The target was an AraC/XylS-type helix-turn-helix protein from Hungatella hathewayi, or possibly one domain of it. The starting binder, a helical minibinder of 63 residues, lay against a largely hydrophobic stretch of target helix bordered by polar side chains. Every structure here, and every effect on binding, was predicted by computer rather than measured.

Target sequence: MTAEQANVHPYYLGKISAKFSFRIDALTNPEHKTRIMQDMIRQYCLLIQNHAECEYSRLIQRVLIMIEANLASDLSLKAIAGELNINASYLSHLFKKEVGITLTEYVNKTRIEESLVCLNGTDMQIQAIGQKVGIYDLAYFTKLFKKQIGMSPSDYRKSIRSPSGA

Starting binder: MPEVIDELFEIVLFGFQNGKSVDKIVKESTDYLLEASKEDPRVLRFVDHILFLVFRSVERALR

Predicted complex (target, then binder):
């Protein structure tokens, strides 16, 4: 006897079940019991919603892979849309709808996150770090870094290199 | 207990089919389970099993 399998990965449902495997009925606080039960129901609901959205985000998955693989390259909307042979306005709208921020904002955020790796792990000059992550104007790199991190790249590097434990 | 599973399945499936928010579905499902547990304490004892079965069935029905 063979049951037809749905196209949903059953272990995602099992992961929610395992996360809440401790016994809800053993809890003594009624408000805590109710909150845990609500959280479990909510996580199942979100899994079902997110699975439906994942199907039509295949294009966006390709875009995210391109960004990760080519961080220092031209990742403008025009360049990515051209590489994928699609309409730029369509890509722009779909990316913001699915990801929640614009393509440009996402690229900049990712580049700044990668620059933290360089700042933590190397002695590279700040301008060289910007170039390595694809932001070639030092003033613009500094501006984006401050917006996201809350301080300049050089101030950040000083803060992580202060003697904290000797 | 089969009656609880069937009723909860209808509450959740109807919620999705009629575009109710996640918060609304969570509230209605929670309210039902708490009321059912007053008549059968096994409802809360096995709530994790009940929820898994219901949501697996809901996911299949929405395909």
């Amino acid at each position: 006897m063979t049951a037809e399998q749905a196209n949903v990965h059953p272990y995602y449902l099992g992961k929610i079940s395992a996360k809440f495997s401790f016994r809800i009925d053993a809890l003594t606080n009624p408000e805590h019991k109710t909150r845990i039960m609500q959280d479990m129901i909510r996580q199942y609901c979100l899994l079902i919603q997110n699975h439906a959205e994942c199907e039509y985000s295949r294009l966006i998955q390709r875009v995210l892979i391109m960004i990760e693989a080519n961080l220092a390259s031209d990742l403008s909307l025009k360049a990515i849309a051209g590489e994928l042979n699609i309409n730029a306005s369509y890509l722009s709208h779909l990316f913001k709808k699915e990801v929640g921020i614009t393509l440009t904002e996402y690229v900049n955020k990712t580049r700044i996150e990668e620059s933290l790796v360089c700042l933590n792990g190397t002695d590279m000059q700040i301008q060289a770090i910007g170039q390595k992550v694809g932001i070639y104007d030092l003033a613009y790199f500094t501006k984006l870094f401050k917006k996201q991190i809350g301080m300049s790249p050089s101030d950040y590097r000083k803060s992580i290199r202060s003697p904290s434990g000797a | 207990m089969p009656e609880v599973i069937d009723e909860l399945f209808e509450i959740v499936l109807f919620g999705f089919q009629n575009g109710k928010s996640v918060d609304k579905i969570v509230k209605e499902s929670t309210d039902y389970l708490l009321e059912a547990s007053k008549e059968d304490p096994r409802v809360l004892r096995f709530v994790d099993h009940i929820l898994f079965l219901v949501f697996r069935s809901v996911e299949r029905a929405l395909r």

Each step made several substitutions in the best binder so far, the incumbent, and was judged against it.

The first step put tyrosine in place of Lys20, leucine in place of Val47 and phenylalanine in place of Glu59. Lys20 had no stable contact, Val47 touched target Ile24 and Met37, and Glu59 touched target Val8 and Ile48. Computed binding held level, and the incumbent stayed. Phe59 lay against target Pro10, Ile48 and His51, while the other positions found no new partners.

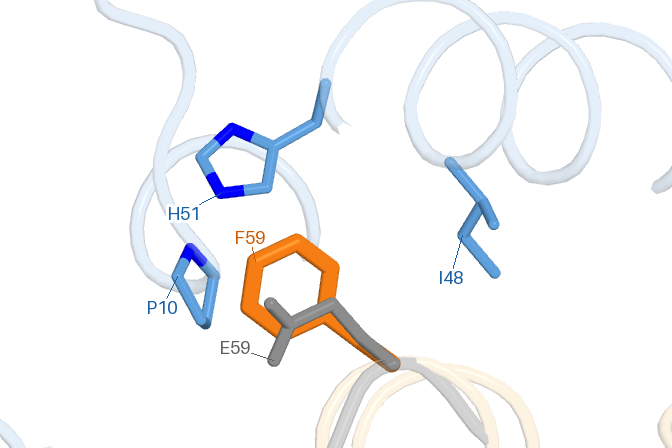
Phenylalanine (orange) in place of Glu59 (gray, overlaid from the old binder), with target Pro10, Ile48 and His51 in blue. Throughout, dashed lines are the polar contacts of just the one model drawn; the text counts only contacts that most of the models share.

Next came methionine in place of Pro2 and isoleucine in place of His49, neither of which had a lasting contact. Computed binding went up, and this became the incumbent. Met2 reached target Asn120, Ile49 met target Leu116, Ile149 and Tyr156, and binder Arg42 hydrogen-bonded to the backbone of target Ile160 and Ser162. Engaging this second surface probably helped, though neither substitution was tested alone.

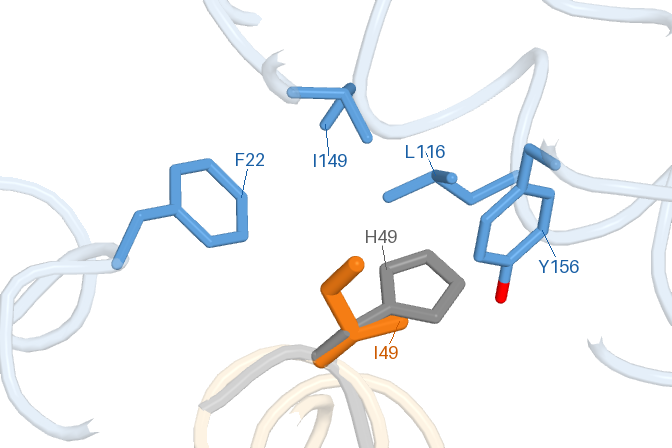
Isoleucine in place of His49, overlaid near target Leu116, Ile149 and Tyr156.

Serine was then tried in place of Leu44, which grazed target Ile24 and Met37, with tyrosine in place of Glu59, which rested on target Leu13 and Ile48. Computed binding hardly moved, and neither was kept. Ser44 left the interface and Tyr59 met target His9 and Pro10, perhaps trading one peripheral contact for another.

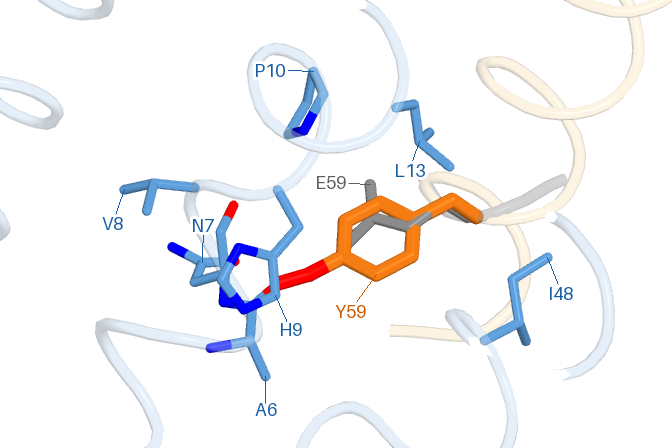
Tyrosine in place of Glu59, near target His9, Pro10 and Leu13.

The following step put methionine in place of Ser29, serine in place of Arg42 and valine in place of Ile49. Ser29 touched target Ile41, Arg42 bonded to the backbone of target Ser159, Ile160 and Ser162, and Ile49 sat on its hydrophobic patch. Down went computed binding. Met29 still touched target Ile41, but Ser42 lost the hydrogen bonds and Val49 reached only target Leu116. The shorter side chains probably loosened the second surface.

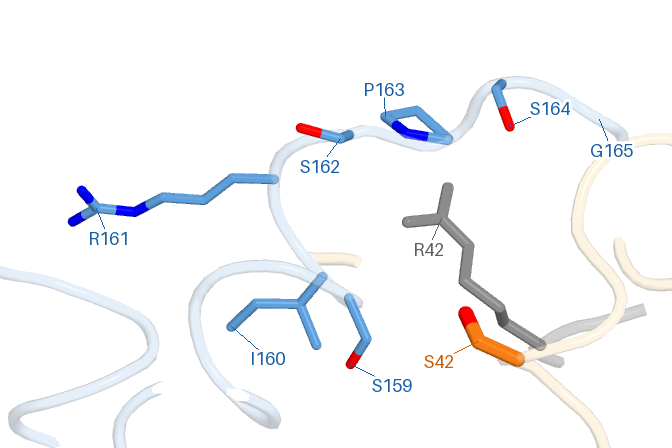
Serine in place of Arg42, beside target Ser159, Ile160 and Ser162.

Lysine in place of Ile49, on that same patch, came with leucine in place of Glu59, next to target Leu13 and Ile48. Computed binding went down. Leu59 touched target Val8 and Leu13, while Lys49 kept only target Ile149. A charged side chain was plausibly a poor match for such oily surroundings.

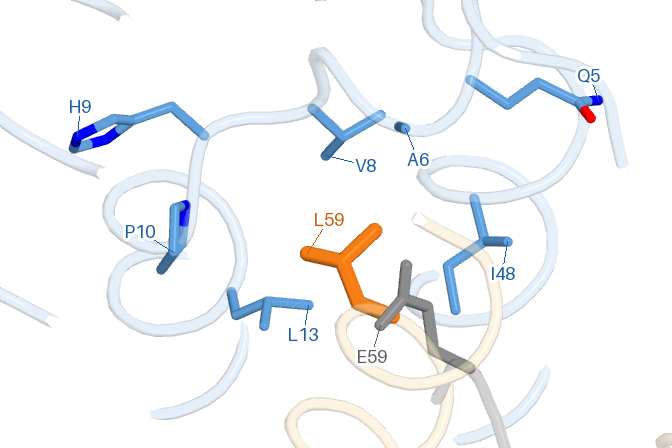
Leucine in place of Glu59, near target Val8, Leu13 and Ile48.

The next step put tyrosine in place of Phe16, isoleucine in place of Val22 and methionine in place of Phe52. Phe16 touched target Cys45 and Ile48, Val22 target Cys45 and Leu46, and Phe52 target Glu113. Computed binding went up, and all three entered the incumbent. The old contacts survived, Tyr16 added a hydrogen bond to the backbone of target Cys45, and Ile22 extended to target Gln49. Either addition might have contributed.

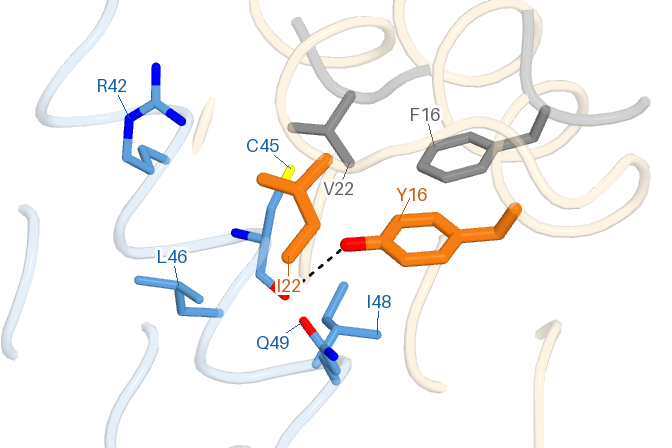
Isoleucine in place of Val22 and tyrosine in place of Phe16, around target Cys45, Leu46, Ile48 and Gln49.

Leucine in place of Val47, which now touched only target Ile24, was paired with aspartate in place of Ser57, which had no steady partner. Computed binding went up, and both were carried forward. Leu47 spanned target Ile24 and Met37, while Asp57 made no stable contact. Fuller packing was a possible cause, although leucine had brought no gain with different companions in the first step.

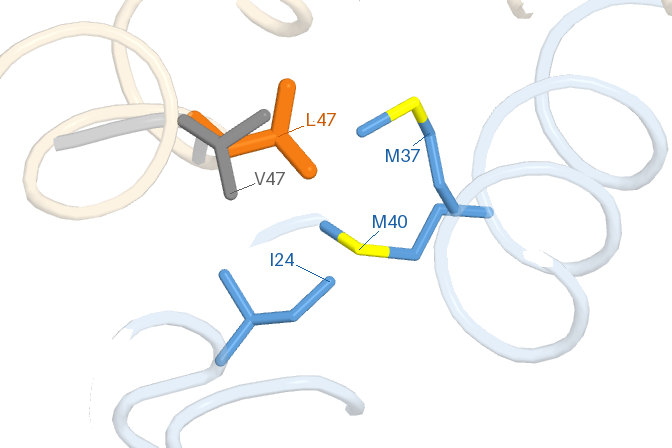
Leucine in place of Val47, near target Ile24, Met37 and Met40.

Then came tyrosine in place of Ile25, leucine in place of Phe55 and glutamate in place of Arg63. Ile25 touched target Cys45, Phe55 covered target Ile41, Tyr44, Cys45 and Ile48, and Arg63 formed a salt bridge with target Glu68. Computed binding went down sharply. Tyr25 kept its partner, but Leu55 lost target Ile41 and Cys45, Glu63 faced a like charge, and binder Tyr16 lost its hydrogen bond. Poorer packing and repulsion may both have counted.

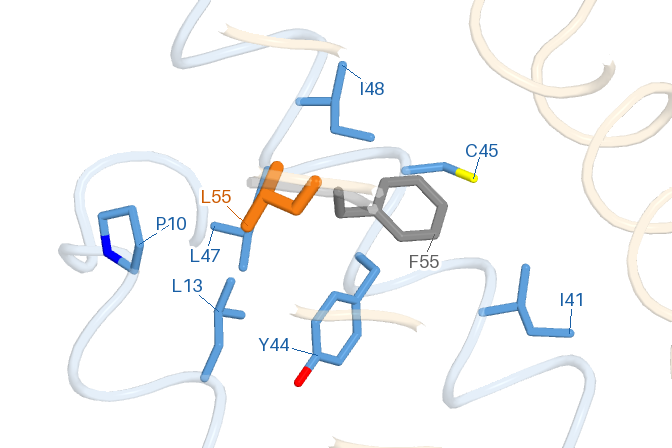
Leucine in place of Phe55, among target Ile41, Tyr44, Cys45 and Ile48.

Isoleucine in place of Phe46 accompanied lysine in place of Arg56. Phe46 lay on target Tyr156, Ser159 and Ile160, and Arg56 formed salt bridges with target Glu113 and Glu114. Computed binding went a long way down. The binder shifted, leaving Ile46 against target Glu68 and Lys56 without a stable partner, which suggested that the old pair had helped fix its orientation.

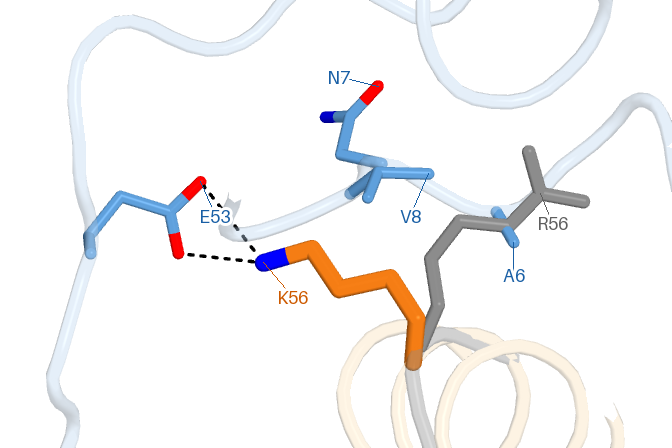
Lysine in place of Arg56, overlaid near target Ala6, Asn7, Val8 and Glu53.

Another step put aspartate in place of Tyr16, which was packed and hydrogen-bonded at target Cys45, and phenylalanine in place of Glu59, now hydrogen-bonded to target His51. The result was a steep drop in computed binding. Asp16 made no steady contact, and Phe59 touched target Pro10 and Leu13. Since Phe59 had been tolerated earlier, losing the ring at 16 was the likelier cause.

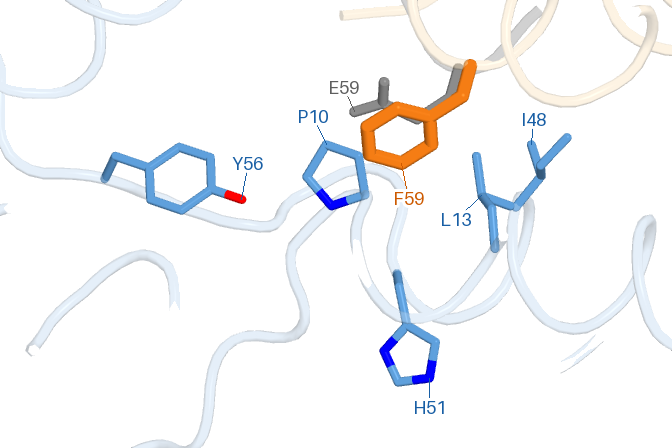
Phenylalanine in place of Glu59, near target Pro10, Leu13 and His51.

Aspartate went in place of Arg45, which touched target Asp25 close to the like-charged target Arg23, and lysine in place of Arg56, the partner of target Glu113 and Glu114. Computed binding went down. Asp45 lost contact, and Lys56 touched target Glu113 without either salt bridge. Lysine apparently could not reproduce the reach of arginine's broad charged tip, though Asp45 may have shared the blame.

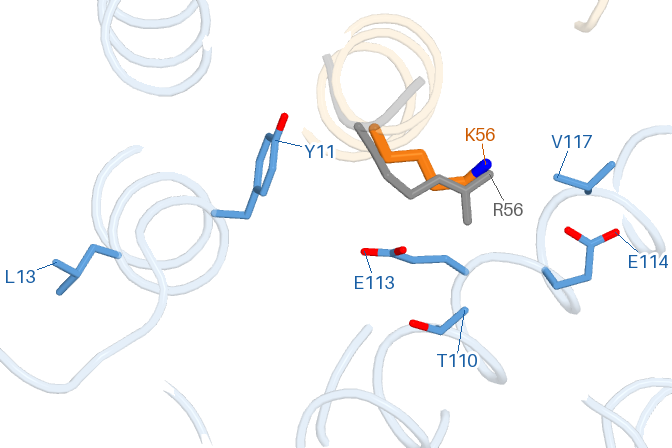
Lysine in place of Arg56, near target Glu113 and Glu114.

Phenylalanine in place of Tyr16, the hydrogen-bond donor to target Cys45, was combined with proline in place of Met52, which brushed target Gly14, Tyr44, Glu113 and Leu116. Computed binding went down heavily. Phe16 kept the packing without the bond, and Pro52 touched target Tyr44. Proline lacks the backbone NH needed in mid-helix, so it may have distorted the binder's third helix.

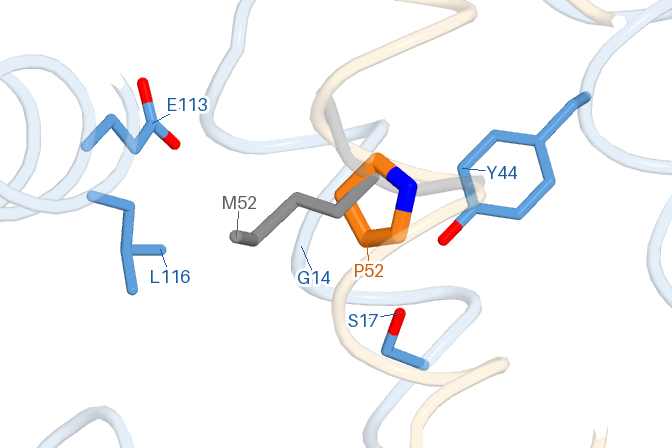
Proline in place of Met52, near target Gly14, Tyr44, Glu113 and Leu116.

The next pair was valine in place of Thr30, which lay on target Met37 and Gln38, and methionine in place of Arg45, beside target Arg23 and Asp25. Computed binding was essentially unchanged, so the incumbent stood. Val30 kept the same partners and Met45 still touched target Asp25. Removing the like charge brought no evident benefit.

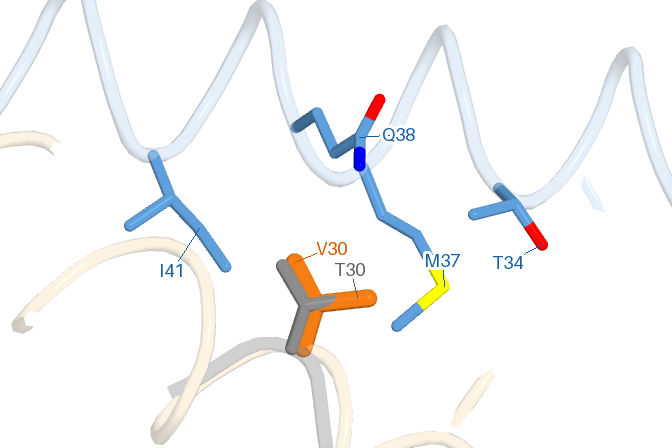
Valine in place of Thr30, near target Met37 and Gln38.

A further step put leucine in place of Ser29, methionine in place of Ile49 and tryptophan in place of Phe55. Ser29 touched target Ile41, Ile49 target Leu116 and Tyr156, and Phe55 the stretch from target Ile41 to Ile48. Computed binding went far down. The binder could not be placed reliably, so no contacts explained the loss. Crowding around target Ile41 was one possibility.

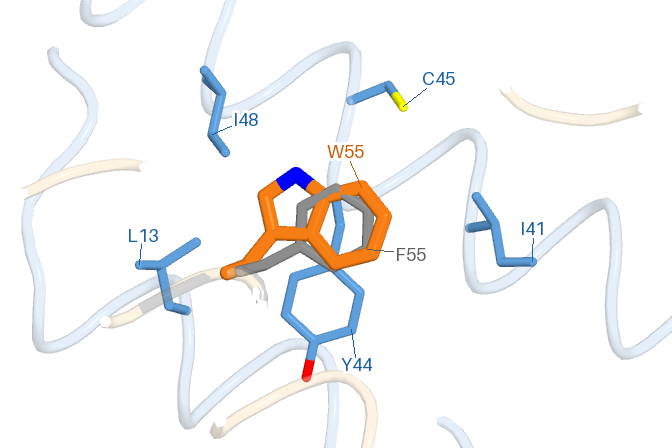
Tryptophan in place of Phe55, laid onto the incumbent's pose by target Ile41, Tyr44, Cys45 and Ile48.

Serine in place of Met1, which touched target Ile160, came with glycine in place of Leu44, which touched target Ile24 and Asp25. Computed binding stayed about level, and neither was adopted. Ser1 lost contact and Gly44 only skimmed target Ile24, so both old side chains seemed dispensable.

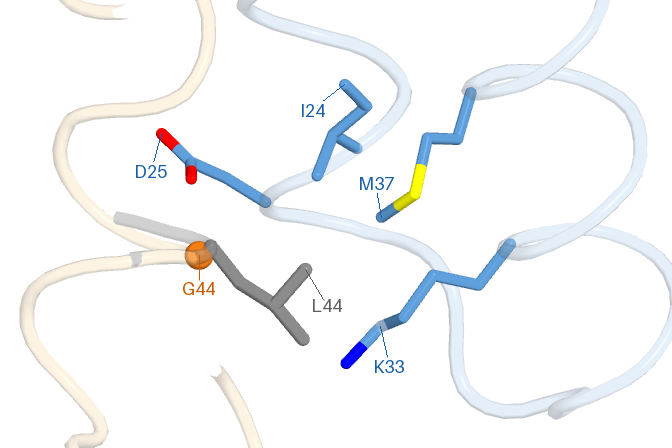
Glycine in place of Leu44, near target Ile24 and Asp25.

Proline was then put in place of both Met2, on target Asn120 and Gly121, and Asp48, lightly touching target Ser17, Met40 and Tyr44. Computed binding showed no real change, and the incumbent remained. Pro2 touched target Asn120, and Pro48 met target Met40. This hinted that Ile49 had mattered more than Met2 earlier, and showed that the third helix could tolerate proline at some positions.

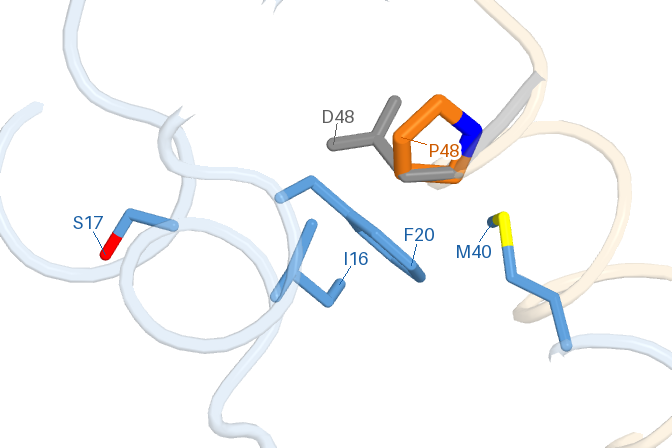
Proline in place of Asp48, near target Ser17, Phe20 and Met40.

Next were alanine in place of Ser29, histidine in place of Arg42 and tryptophan in place of Ile49. Ser29 touched target Ile41, Arg42 held target Ile160 and Pro163, and Ile49 lay on target Leu116 and Tyr156. Computed binding went down. Ala29 kept its partner, His42 bonded to the backbone of target Ser159 and Ser162, and Trp49 exchanged target Tyr156 for Ile149. These contacts offered no clear explanation.

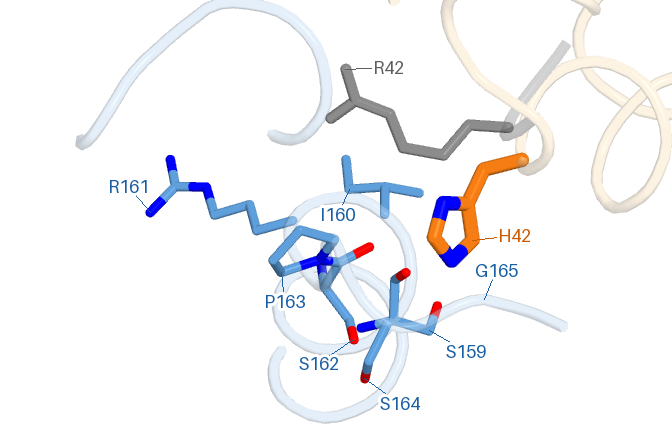
Histidine in place of Arg42, beside target Ser159, Ile160, Ser162 and Pro163.

Phenylalanine in place of Tyr16, at target Cys45 and Ile48, was also tried with asparagine in place of Thr30, at target Met37 and Gln38. Computed binding held steady, and neither was retained. Phe16 packed without the hydrogen bond, and Asn30 kept only target Gln38. The hydroxyl thus looked optional, pointing to Pro52 as the cause of the earlier large loss.

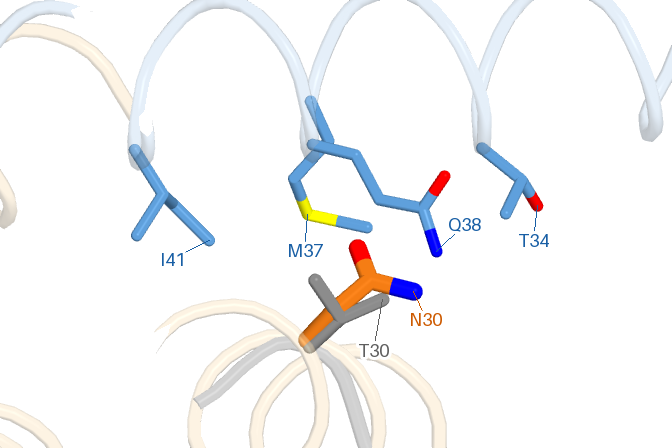
Asparagine in place of Thr30, near target Met37 and Gln38.

Glutamine in place of Arg45, on target Asp25, was joined by leucine in place of Phe46, on target Tyr156, Ser159 and Ile160. Computed binding went down. Gln45 kept its contact, but Leu46 only grazed target Met151, Ser159 and Ile160. As with isoleucine earlier, an aliphatic side chain seemed unable to cover the surface the ring had occupied.

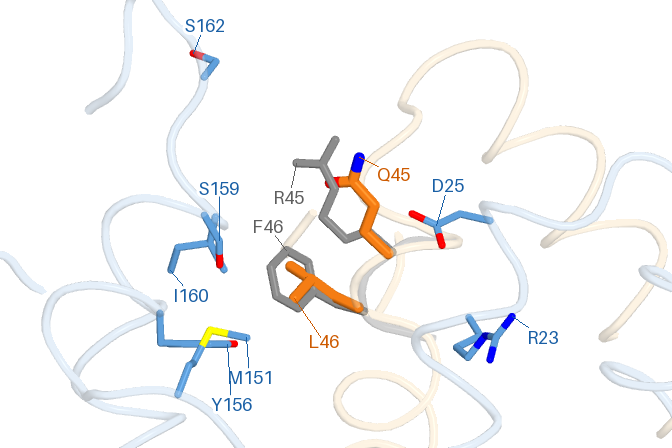
Leucine in place of Phe46 and glutamine in place of Arg45, near target Arg23, Asp25, Tyr156 and Ile160.

The best design overall was the incumbent carrying Met2, Tyr16, Ile22, Leu47, Ile49, Met52 and Asp57. Its computed binding was far above the starting binder's, and its interface was predicted with confidence.

Final binder: MMEVIDELFEIVLFGYQNGKSIDKIVKESTDYLLEASKEDPRVLRFLDIILMLVFRDVERALR

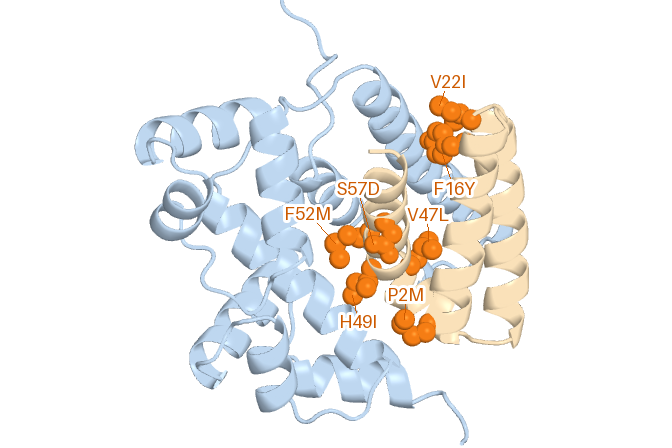
The final complex, with the target pale blue, the binder pale orange and the substituted side chains as orange spheres.

The predictions favored a binder that gripped two surfaces, although grouped substitutions left each position's share uncertain. Along the target helix from Met37 to Gln49, they favored an aromatic ring at binder position 16, phenylalanine at 55 and aliphatic side chains such as Ile22 and Leu47. Binder Val26, Leu33 and Leu51 also packed there, and binder Asp23 paired with target Arg42, but these were never varied.

On the second surface, the models preferred binder Ile49 against target Leu116 and Tyr156, Phe46 against target Tyr156 and Ile160, and binder Arg42 reaching the backbone of target Ile160. Arginines at binder positions 56, 60 and 63 matched the acidic target residues Glu113, Glu114 and Glu68. Binder positions 1, 2, 30, 44, 48 and 59 appeared more forgiving. The predictions argued against losing the rings at 16, 46 or 55, enlarging the ring at 55, placing a charge at 49 or proline at 52, and exchanging arginine for lysine at 56 or glutamate at 63.